A binder for the exposed face of a β-sheet has a mixed surface to satisfy: aromatic rings that favor nonpolar cover lie beside charged groups that need water or a polar partner. Such is the site on this DUF2188 domain-containing protein from an unclassified Methylobacterium, approached here with a 91-residue minibinder. Every structure below is a model, and every gain, loss or tie in binding is computed rather than measured.

Target sequence: MATLLAFPATPSGAATTYQAYRFAANGSVRSTVPVDALDDDAAERHATTLLDGHRIELWARGRFIAHVKP

Starting binder: SSKKAKKVAKEAVKFMSPAQLQNLAKGGGGAADAKSARKFLESRYEEADSPKAKKVFKKMLKILDKEEGAIFNNKDIVKIILEADPNFKFN

In silico complex, binder last:
Amino acid sequence: MATLLAFPATPSGAATTYQAYRFAANGSVRSTVPVDALDDDAAERHATTLLDGHRIELWARGRFIAHVKP
Amino acid sequence: SSKKAKKVAKEAVKFMSPAQLQNLAKGGGGAADAKSARKFLESRYEEADSPKAKKVFKKMLKILDKEEGAIFNNKDIVKIILEADPNFKFN
């Protein structure tokens, strides 16, 4: 029984802790906001709500997820 | 991983922020898989504001598209960063 994995694995999985890095214009990190989410798409939606005029980079333990721009 | 890829990566890290370098060094080999690596490099290409930086990131993207060896592990990333900046402090 090989092929049972092409499904909605993400919504039913355990939450993963993401890190949302909020940057200043000079490339320094203004703040880091932990985001618990069930999958990458949910984490990215949460990071979008954190925008305050400066870009955000979303990471999960060295895995780059997204660049969220204002 | 090819020697060409490491040479281009050494140039590329000079155009990255300290926070980006810290994240690449911490996790499962920076860009732990080809998809994540591509998304990161595309982000760097789009954000780069110099022709030299754009050219370097475009070279990295071409290498990644042609060779799976462009994915670096943590040891390779740390070594490349230190070769570019011996005083870099990892968290």
């Amino acid at each position: 029984m090989a092929t049972l994995l092409a499904f909605p694995a993400t919504p039913s999985g355990a939450a993963t802790t993401y890190q949302a890095y909020r940057f200043a214009a000079n490339g320094s990190v203004r703040s880091t906001v932990p985001v618990d989410a069930l999958d990458d798409d949910a984490a990215e939606r949460h990071a979008t709500t954190l925008l305050d005029g400066h870009r955000i980079e979303l990471w999960a333990r060295g895995r780059f997820i997204a660049h969220v721009k204002p | 991983s090819s020697k060409k890829a490491k040479k281009v990566a050494k140039e590329a890290v000079k155009f990255m922020s300290p926070a980006q370098l810290q994240n690449l060094a911490k996790g499962g080999g920076g860009a732990a898989d080809a998809k994540s690596a591509r998304k990161f490099l595309e982000s760097r290409y789009e954000e780069a504001d110099s022709p030299k930086a754009k050219k370097v990131f475009k070279k990295m993207l071409k290498i990644l598209d042609k060779e799976e060896g462009a994915i670096f592990n943590n040891k390779d990333i740390v070594k490349i960063i230190l070769e570019a900046d011996p005083n870099f402090k990892f968290n």

The binder initially meets the target with helices 2 and 3. On helix 2, Q20 hydrogen bonds to target E57, N23 hydrogen bonds to target Y21, and N23 and L24 rest on target W59. On helix 3, K39, F40 and S43 gather around target F64. Each step swaps one or more binder residues in the parent sequence, meaning the best design so far, and is compared with it.

Problem: Binder A19, on helix 2, only grazes target F23 and V29. What does A19M do?

Solution: The predicted gain is large, and M19 enters the parent sequence. The binder shifts, and the methionine lies against target Y21, F23, V29, E57 and W59, although binder Q20 loses its packing on E57. A long, flexible, nonpolar chain probably covers aromatic surface that alanine cannot reach.

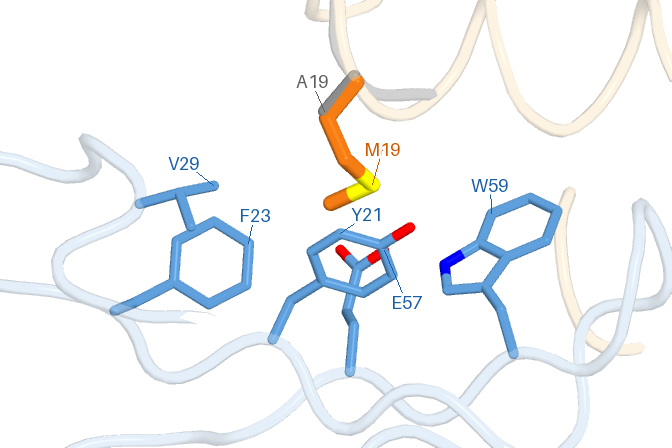
A19M beside target Y21, F23, V29, E57 and W59, with the old binder laid onto the new pose and, as in all close-ups, the old side chain gray, the new one orange and target residues blue. Each close-up shows one of several predicted models, with close polar atoms joined by dashes; the text goes by what most predictions agree on, which may be fewer bonds.

Problem: On helix 3, binder K39 and S43 both lean on target F64; K39 hydrogen bonds to the backbone of target I65, and S43 to target H67. Loop residue G30 has no steady contact. How do G30S, K39W and S43M fare together?

Solution: Predicted affinity falls sharply, and the swaps are dropped. No reliable pose emerges. Lost hydrogen bonds or crowding near F64 could be responsible, but no single swap can be blamed.

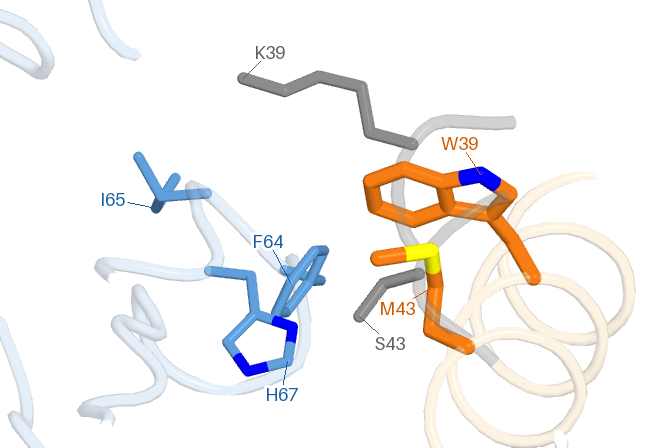
S43M and K39W with target F64, I65 and H67.

Problem: Binder E47, on helix 3, touches target H67 and forms a salt bridge with target K69, while P18 and N74 make no lasting contact. What follows from P18D, E47R and N74K?

Solution: The set is predicted to be advantageous, and all three are carried forward. In a shifted pose, R47 stays on H67 and pairs with target E57 instead of K69, though it nears the like charge of target R55. D18 and K74 remain out of contact. The new salt bridge may help, but its share is not isolated.

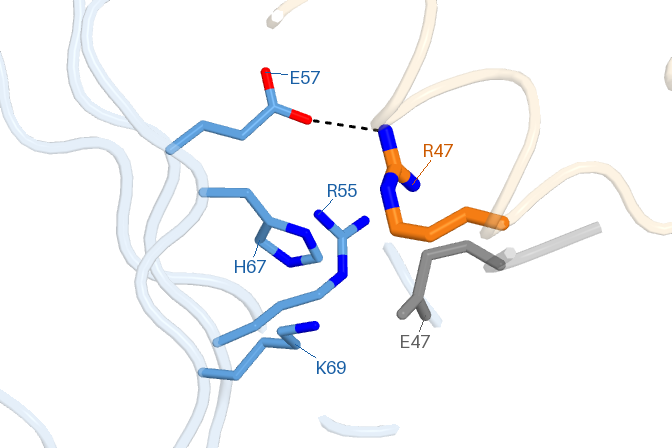
E47R with target R55, E57, H67 and K69.

Problem: Binder Q20 hydrogen bonds to target E57 and lies on W59. R47 pairs with the same glutamate, beside target H67 and R55, and G30 has no steady partner. What happens with Q20F, G30Q and R47S?

Solution: A large predicted loss leaves the parent sequence unchanged. The binder cannot be placed with confidence. Depriving E57 of polar partners is a plausible cause, though the three swaps cannot be separated.

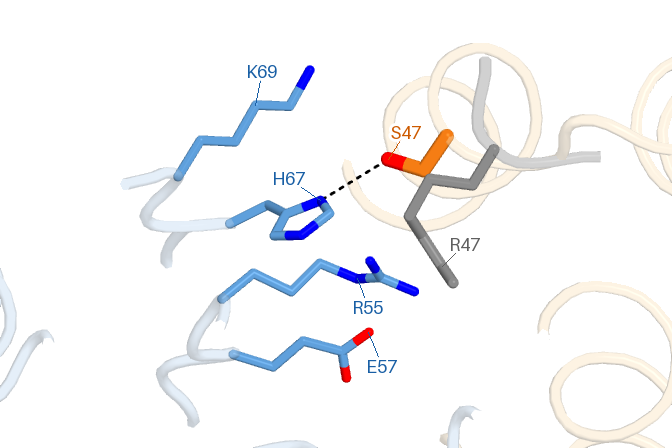
R47S with target R55, E57, H67 and K69.

Problem: Binder S43 now touches only target F64. How does S43Y alone compare?

Solution: Predicted affinity rises, and Y43 is kept. The tyrosine presses against target E57, F64 and H67 and hydrogen bonds to R55 and E57. As the pose adjusts, binder N23 gains a backbone-to-backbone hydrogen bond with target G62, while M19 leaves V29 and R47 loses its salt bridge to E57. Tyrosine seems to suit this mixed patch by offering a ring to the aromatic neighbors and a hydroxyl to the charged ones.

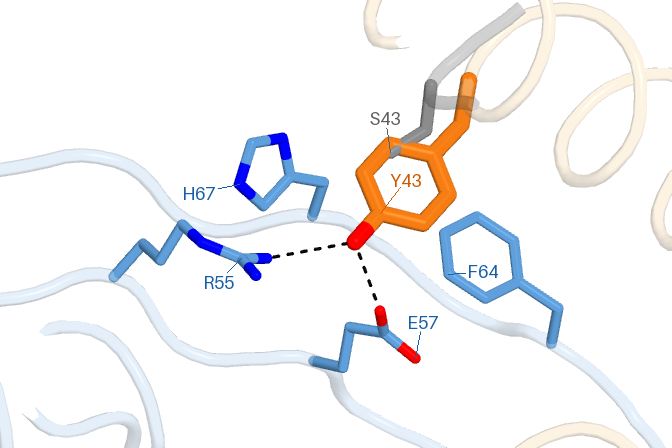
S43Y with target R55, E57, F64 and H67.

Problem: Binder M19 rests on target Y21, F23, E57 and W59. K26, also on helix 2, brushes target R61 and G62, and Y43 holds the contacts just described. What is the effect of M19F, K26F and Y43S?

Solution: The combination is predicted to be damaging and is set aside. F19 reaches V29 but leaves W59, F26 settles on R61, and S43 retains only F64. The binder moves, with N23 rearranging its contacts and E46 pairing with target K69. Giving up the tyrosine's network probably contributes, but the swaps are confounded.

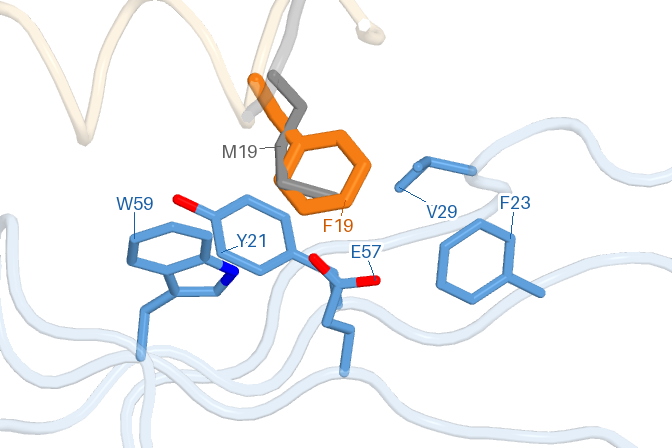
M19F, from the three-swap variant, with target Y21, F23, V29, E57 and W59.

Problem: With binder M19 on the same target patch of Y21, F23, E57 and W59, what does M19F do by itself?

Solution: Predicted affinity is lower, so methionine stays. The pose shifts, and phenylalanine again trades W59 for V29. A rigid ring may follow this surface less well than a flexible chain.

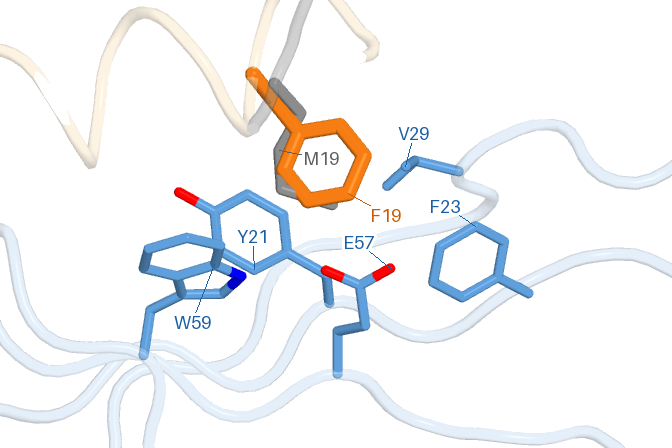
M19F alone, with target Y21, F23, V29, E57 and W59.

Problem: Binder R47 now lies against target H67 and the similarly charged R55. What comes of reversing its charge with R47E?

Solution: The swap is predicted to be tolerated, with no clear gain, and the parent sequence keeps R47. In the shifted pose, E47 touches only H67. Relief from repulsion may offset the lost packing on R55. With Y43 present, the sign of this charge appears to matter little.

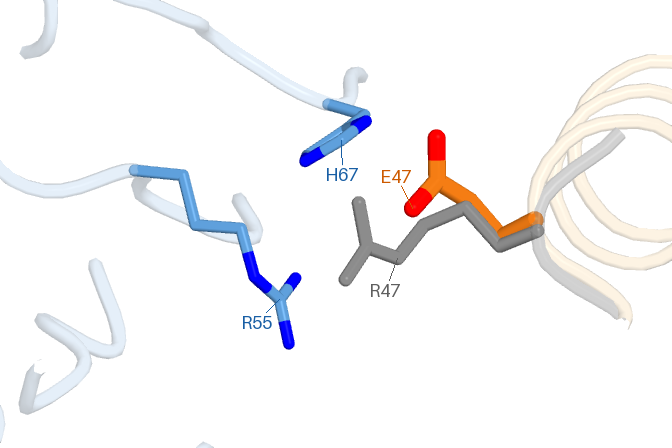
R47E with target R55 and H67.

Problem: Binder G69 sits in a loop with no steady target contact. How does G69N compare?

Solution: Predicted affinity is about the same, and the swap is not adopted. N69 finds no partner either. The binder shifts and N23 loses its backbone bond to target G62, which suggests that this bond is dispensable.

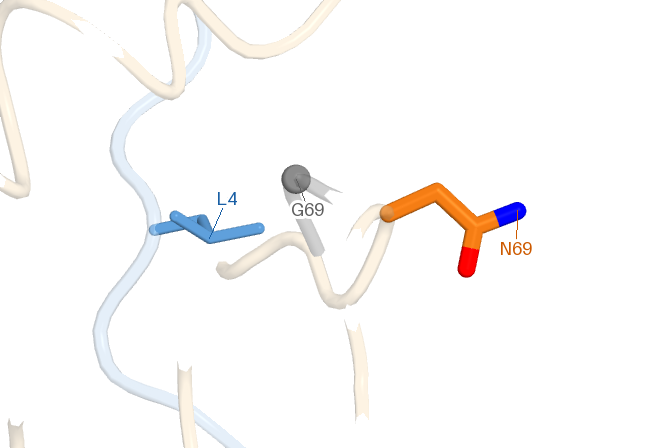
G69N with target L4.

Problem: Binder M19 covers target Y21, F23, E57 and W59. What does M19A do in the present parent sequence?

Solution: The result is a predicted loss, and M19 is retained. The pose moves, and alanine touches only Y21. Alanine appears too short for this patch, while phenylalanine appears to have the less suitable shape.

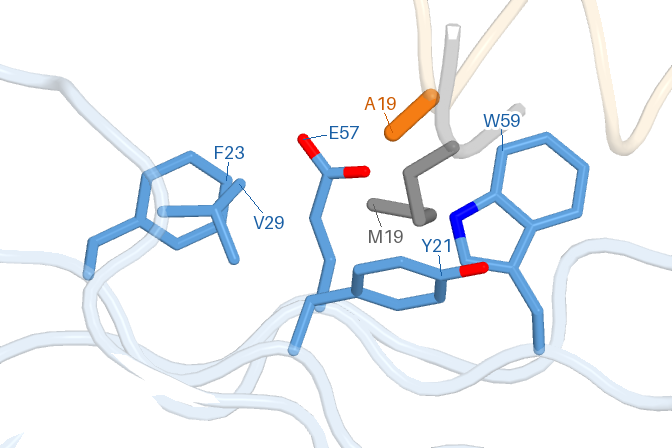
M19A with target Y21, F23, V29, E57 and W59.

Problem: Binder G30, in the loop between helices 2 and 3, has no regular contact with the target. What about G30V alone?

Solution: Predicted affinity holds level, and the parent sequence stands. The pose shifts, but valine also stays clear of the target. Glycine is thus not essential here, hinting that the earlier multiple swaps involving G30 suffered from their other changes.

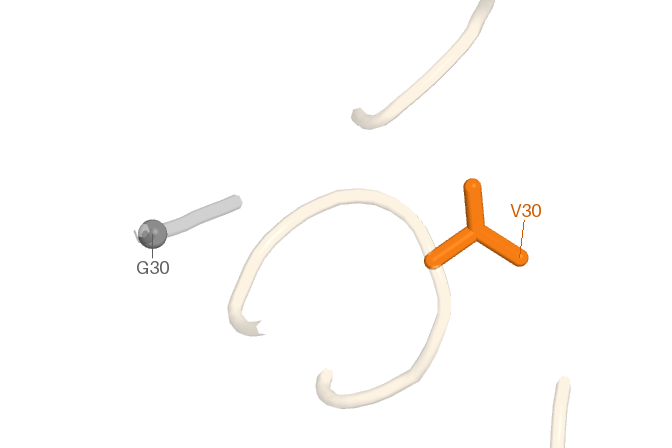
G30V, with the old binder laid onto the new pose and no target residue near enough to draw.

Problem: Binder D33, on helix 3, forms a salt bridge with target R63. What does D33L do?

Solution: This swap is predicted to be severely damaging and is discarded. Modelling yields no dependable pose. Leucine cannot pair with arginine, so the salt bridge may be an important anchor, although an effect on the binder's own helix is also possible.

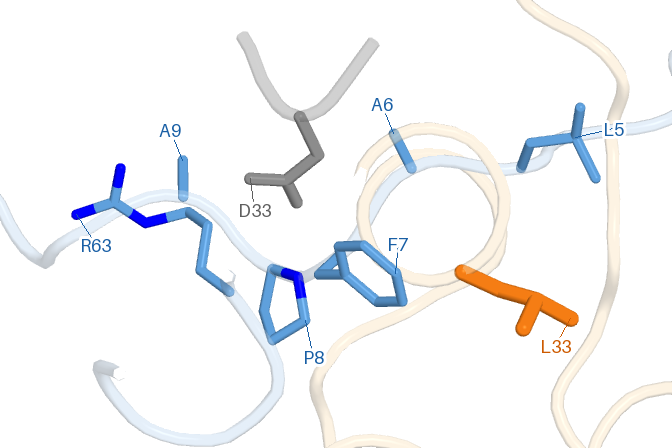
D33L with target L5, A6, F7, P8, A9 and R63, the variant laid onto the earlier design's pose.

Problem: On helix 3, binder S36 skims target R63 and F64, and K39 contacts F64 and the I65 backbone. Loop residue F72 has no steady contact. How do S36G, K39R and F72V fare?

Solution: Predicted affinity is much lower, and none is kept. In the shifted pose, R39 preserves the lysine's contacts, G36 still skims F64, and V72 lightly touches target L5 and A6. These contacts do not explain the drop. Glycine in a helix, or the loss of a bulky phenylalanine, might unsettle the binder's fold.

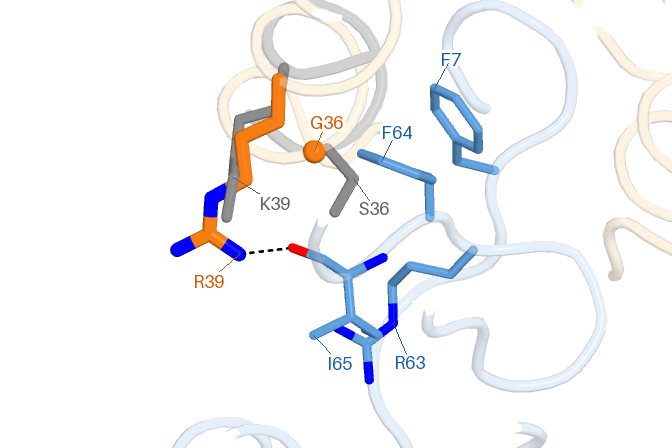
K39R and S36G with target F7, R63, F64 and I65.

Problem: Binder A32, on helix 3, makes no sustained target contact. What follows from A32L?

Solution: There is no appreciable predicted change, so A32 remains. The binder shifts and leucine just reaches target G62, probably burying too little surface to matter.

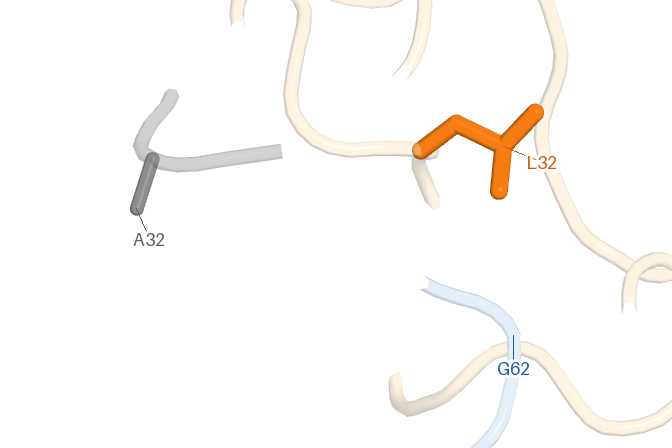
A32L with target G62, the old binder laid onto the new pose.

Problem: Binder G69 has no stable partner on the target. What does the much larger side chain in G69Y do?

Solution: Tyrosine is predicted to be tolerated without benefit and is not carried forward. The pose shifts, but Y69, like N69, forms no steady contact. This loop position seems to lie outside the working interface.

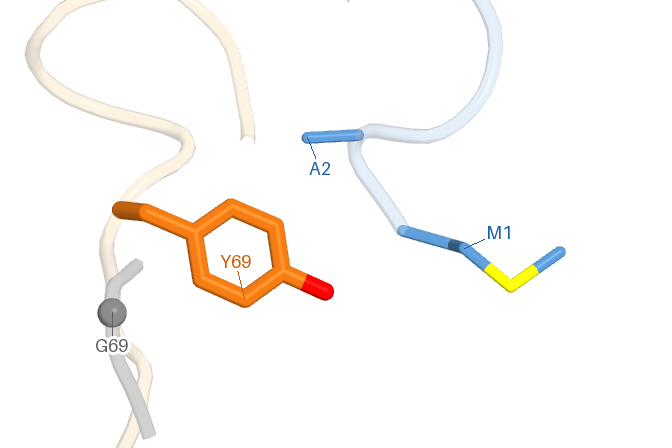
G69Y with target M1 and A2, the old binder laid onto the new pose.

Problem: Binder N23 nestles against target Y21 and W59, hydrogen bonding to Y21 and, through its backbone, to G62. How does N23W compare?

Solution: Predicted affinity falls steeply, and asparagine stays. W23 lies on target W59, R63 and F64, with neither hydrogen bond. As the binder moves, M19 loses target F23 and E57, and L24 loses W59. New contacts from helix 3, including a salt bridge between K39 and target E44, evidently do not compensate. The bulky ring probably pries helix 2 out of its seat.

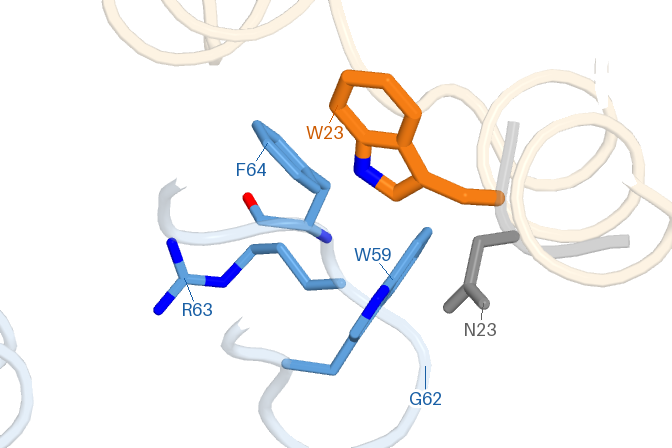
N23W with target W59, G62, R63 and F64.

Problem: Binder Q20 hydrogen bonds to target E57 and rests on W59. In the loops, G27 grazes target R61 and G62, and I71 has no steady contact. What happens with Q20L, G27A and I71L?

Solution: The predicted loss is large, and the set is dropped. No trustworthy pose is found. Like Q20F, Q20L removes a hydrogen-bond donor for E57, which is suggestive, but neither was tried alone.

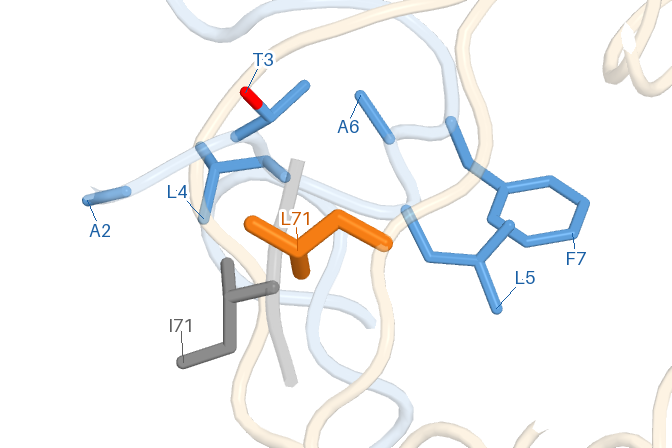
I71L with target A2, T3, L4, L5, A6 and F7.

The best design overall carries P18D, A19M, S43Y, E47R and N74K. Its predicted affinity is far higher than that of the starting binder, and its interface is modelled with confidence.

Final binder: SSKKAKKVAKEAVKFMSDMQLQNLAKGGGGAADAKSARKFLEYRYERADSPKAKKVFKKMLKILDKEEGAIFNKKDIVKIILEADPNFKFN

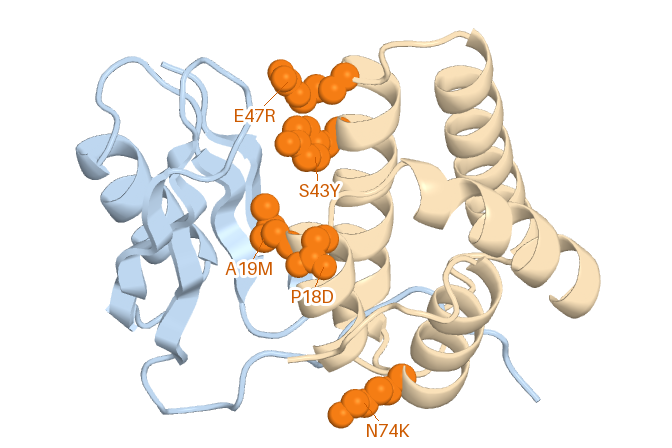
The whole final complex, with the target pale blue, the binder pale orange and side chains that differ from the start as orange spheres.

The predictions favor a binder that covers this target's aromatic residues while giving its charges polar partners. On helix 2, position 19 does best with flexible, nonpolar methionine across target Y21, F23 and W59, and position 23 with compact, polar asparagine bonded to Y21. On helix 3, they favor tyrosine at 43, linking target R55 and E57 to F64 and H67, and aspartate at 33, opposite R63. Binder Q20 and K39 supply hydrogen bonds to target E57 and the I65 backbone and seem worth preserving, though they were changed only in combination. Binder L24 and F40, never varied, provide nonpolar cover for W59.

Position 47 accepts either charge, and the single swaps at 30, 32 and 69 make little predicted difference. The models argue against alanine or phenylalanine at 19, a bulky ring at 23, and trading the charge at 33 for a nonpolar side chain.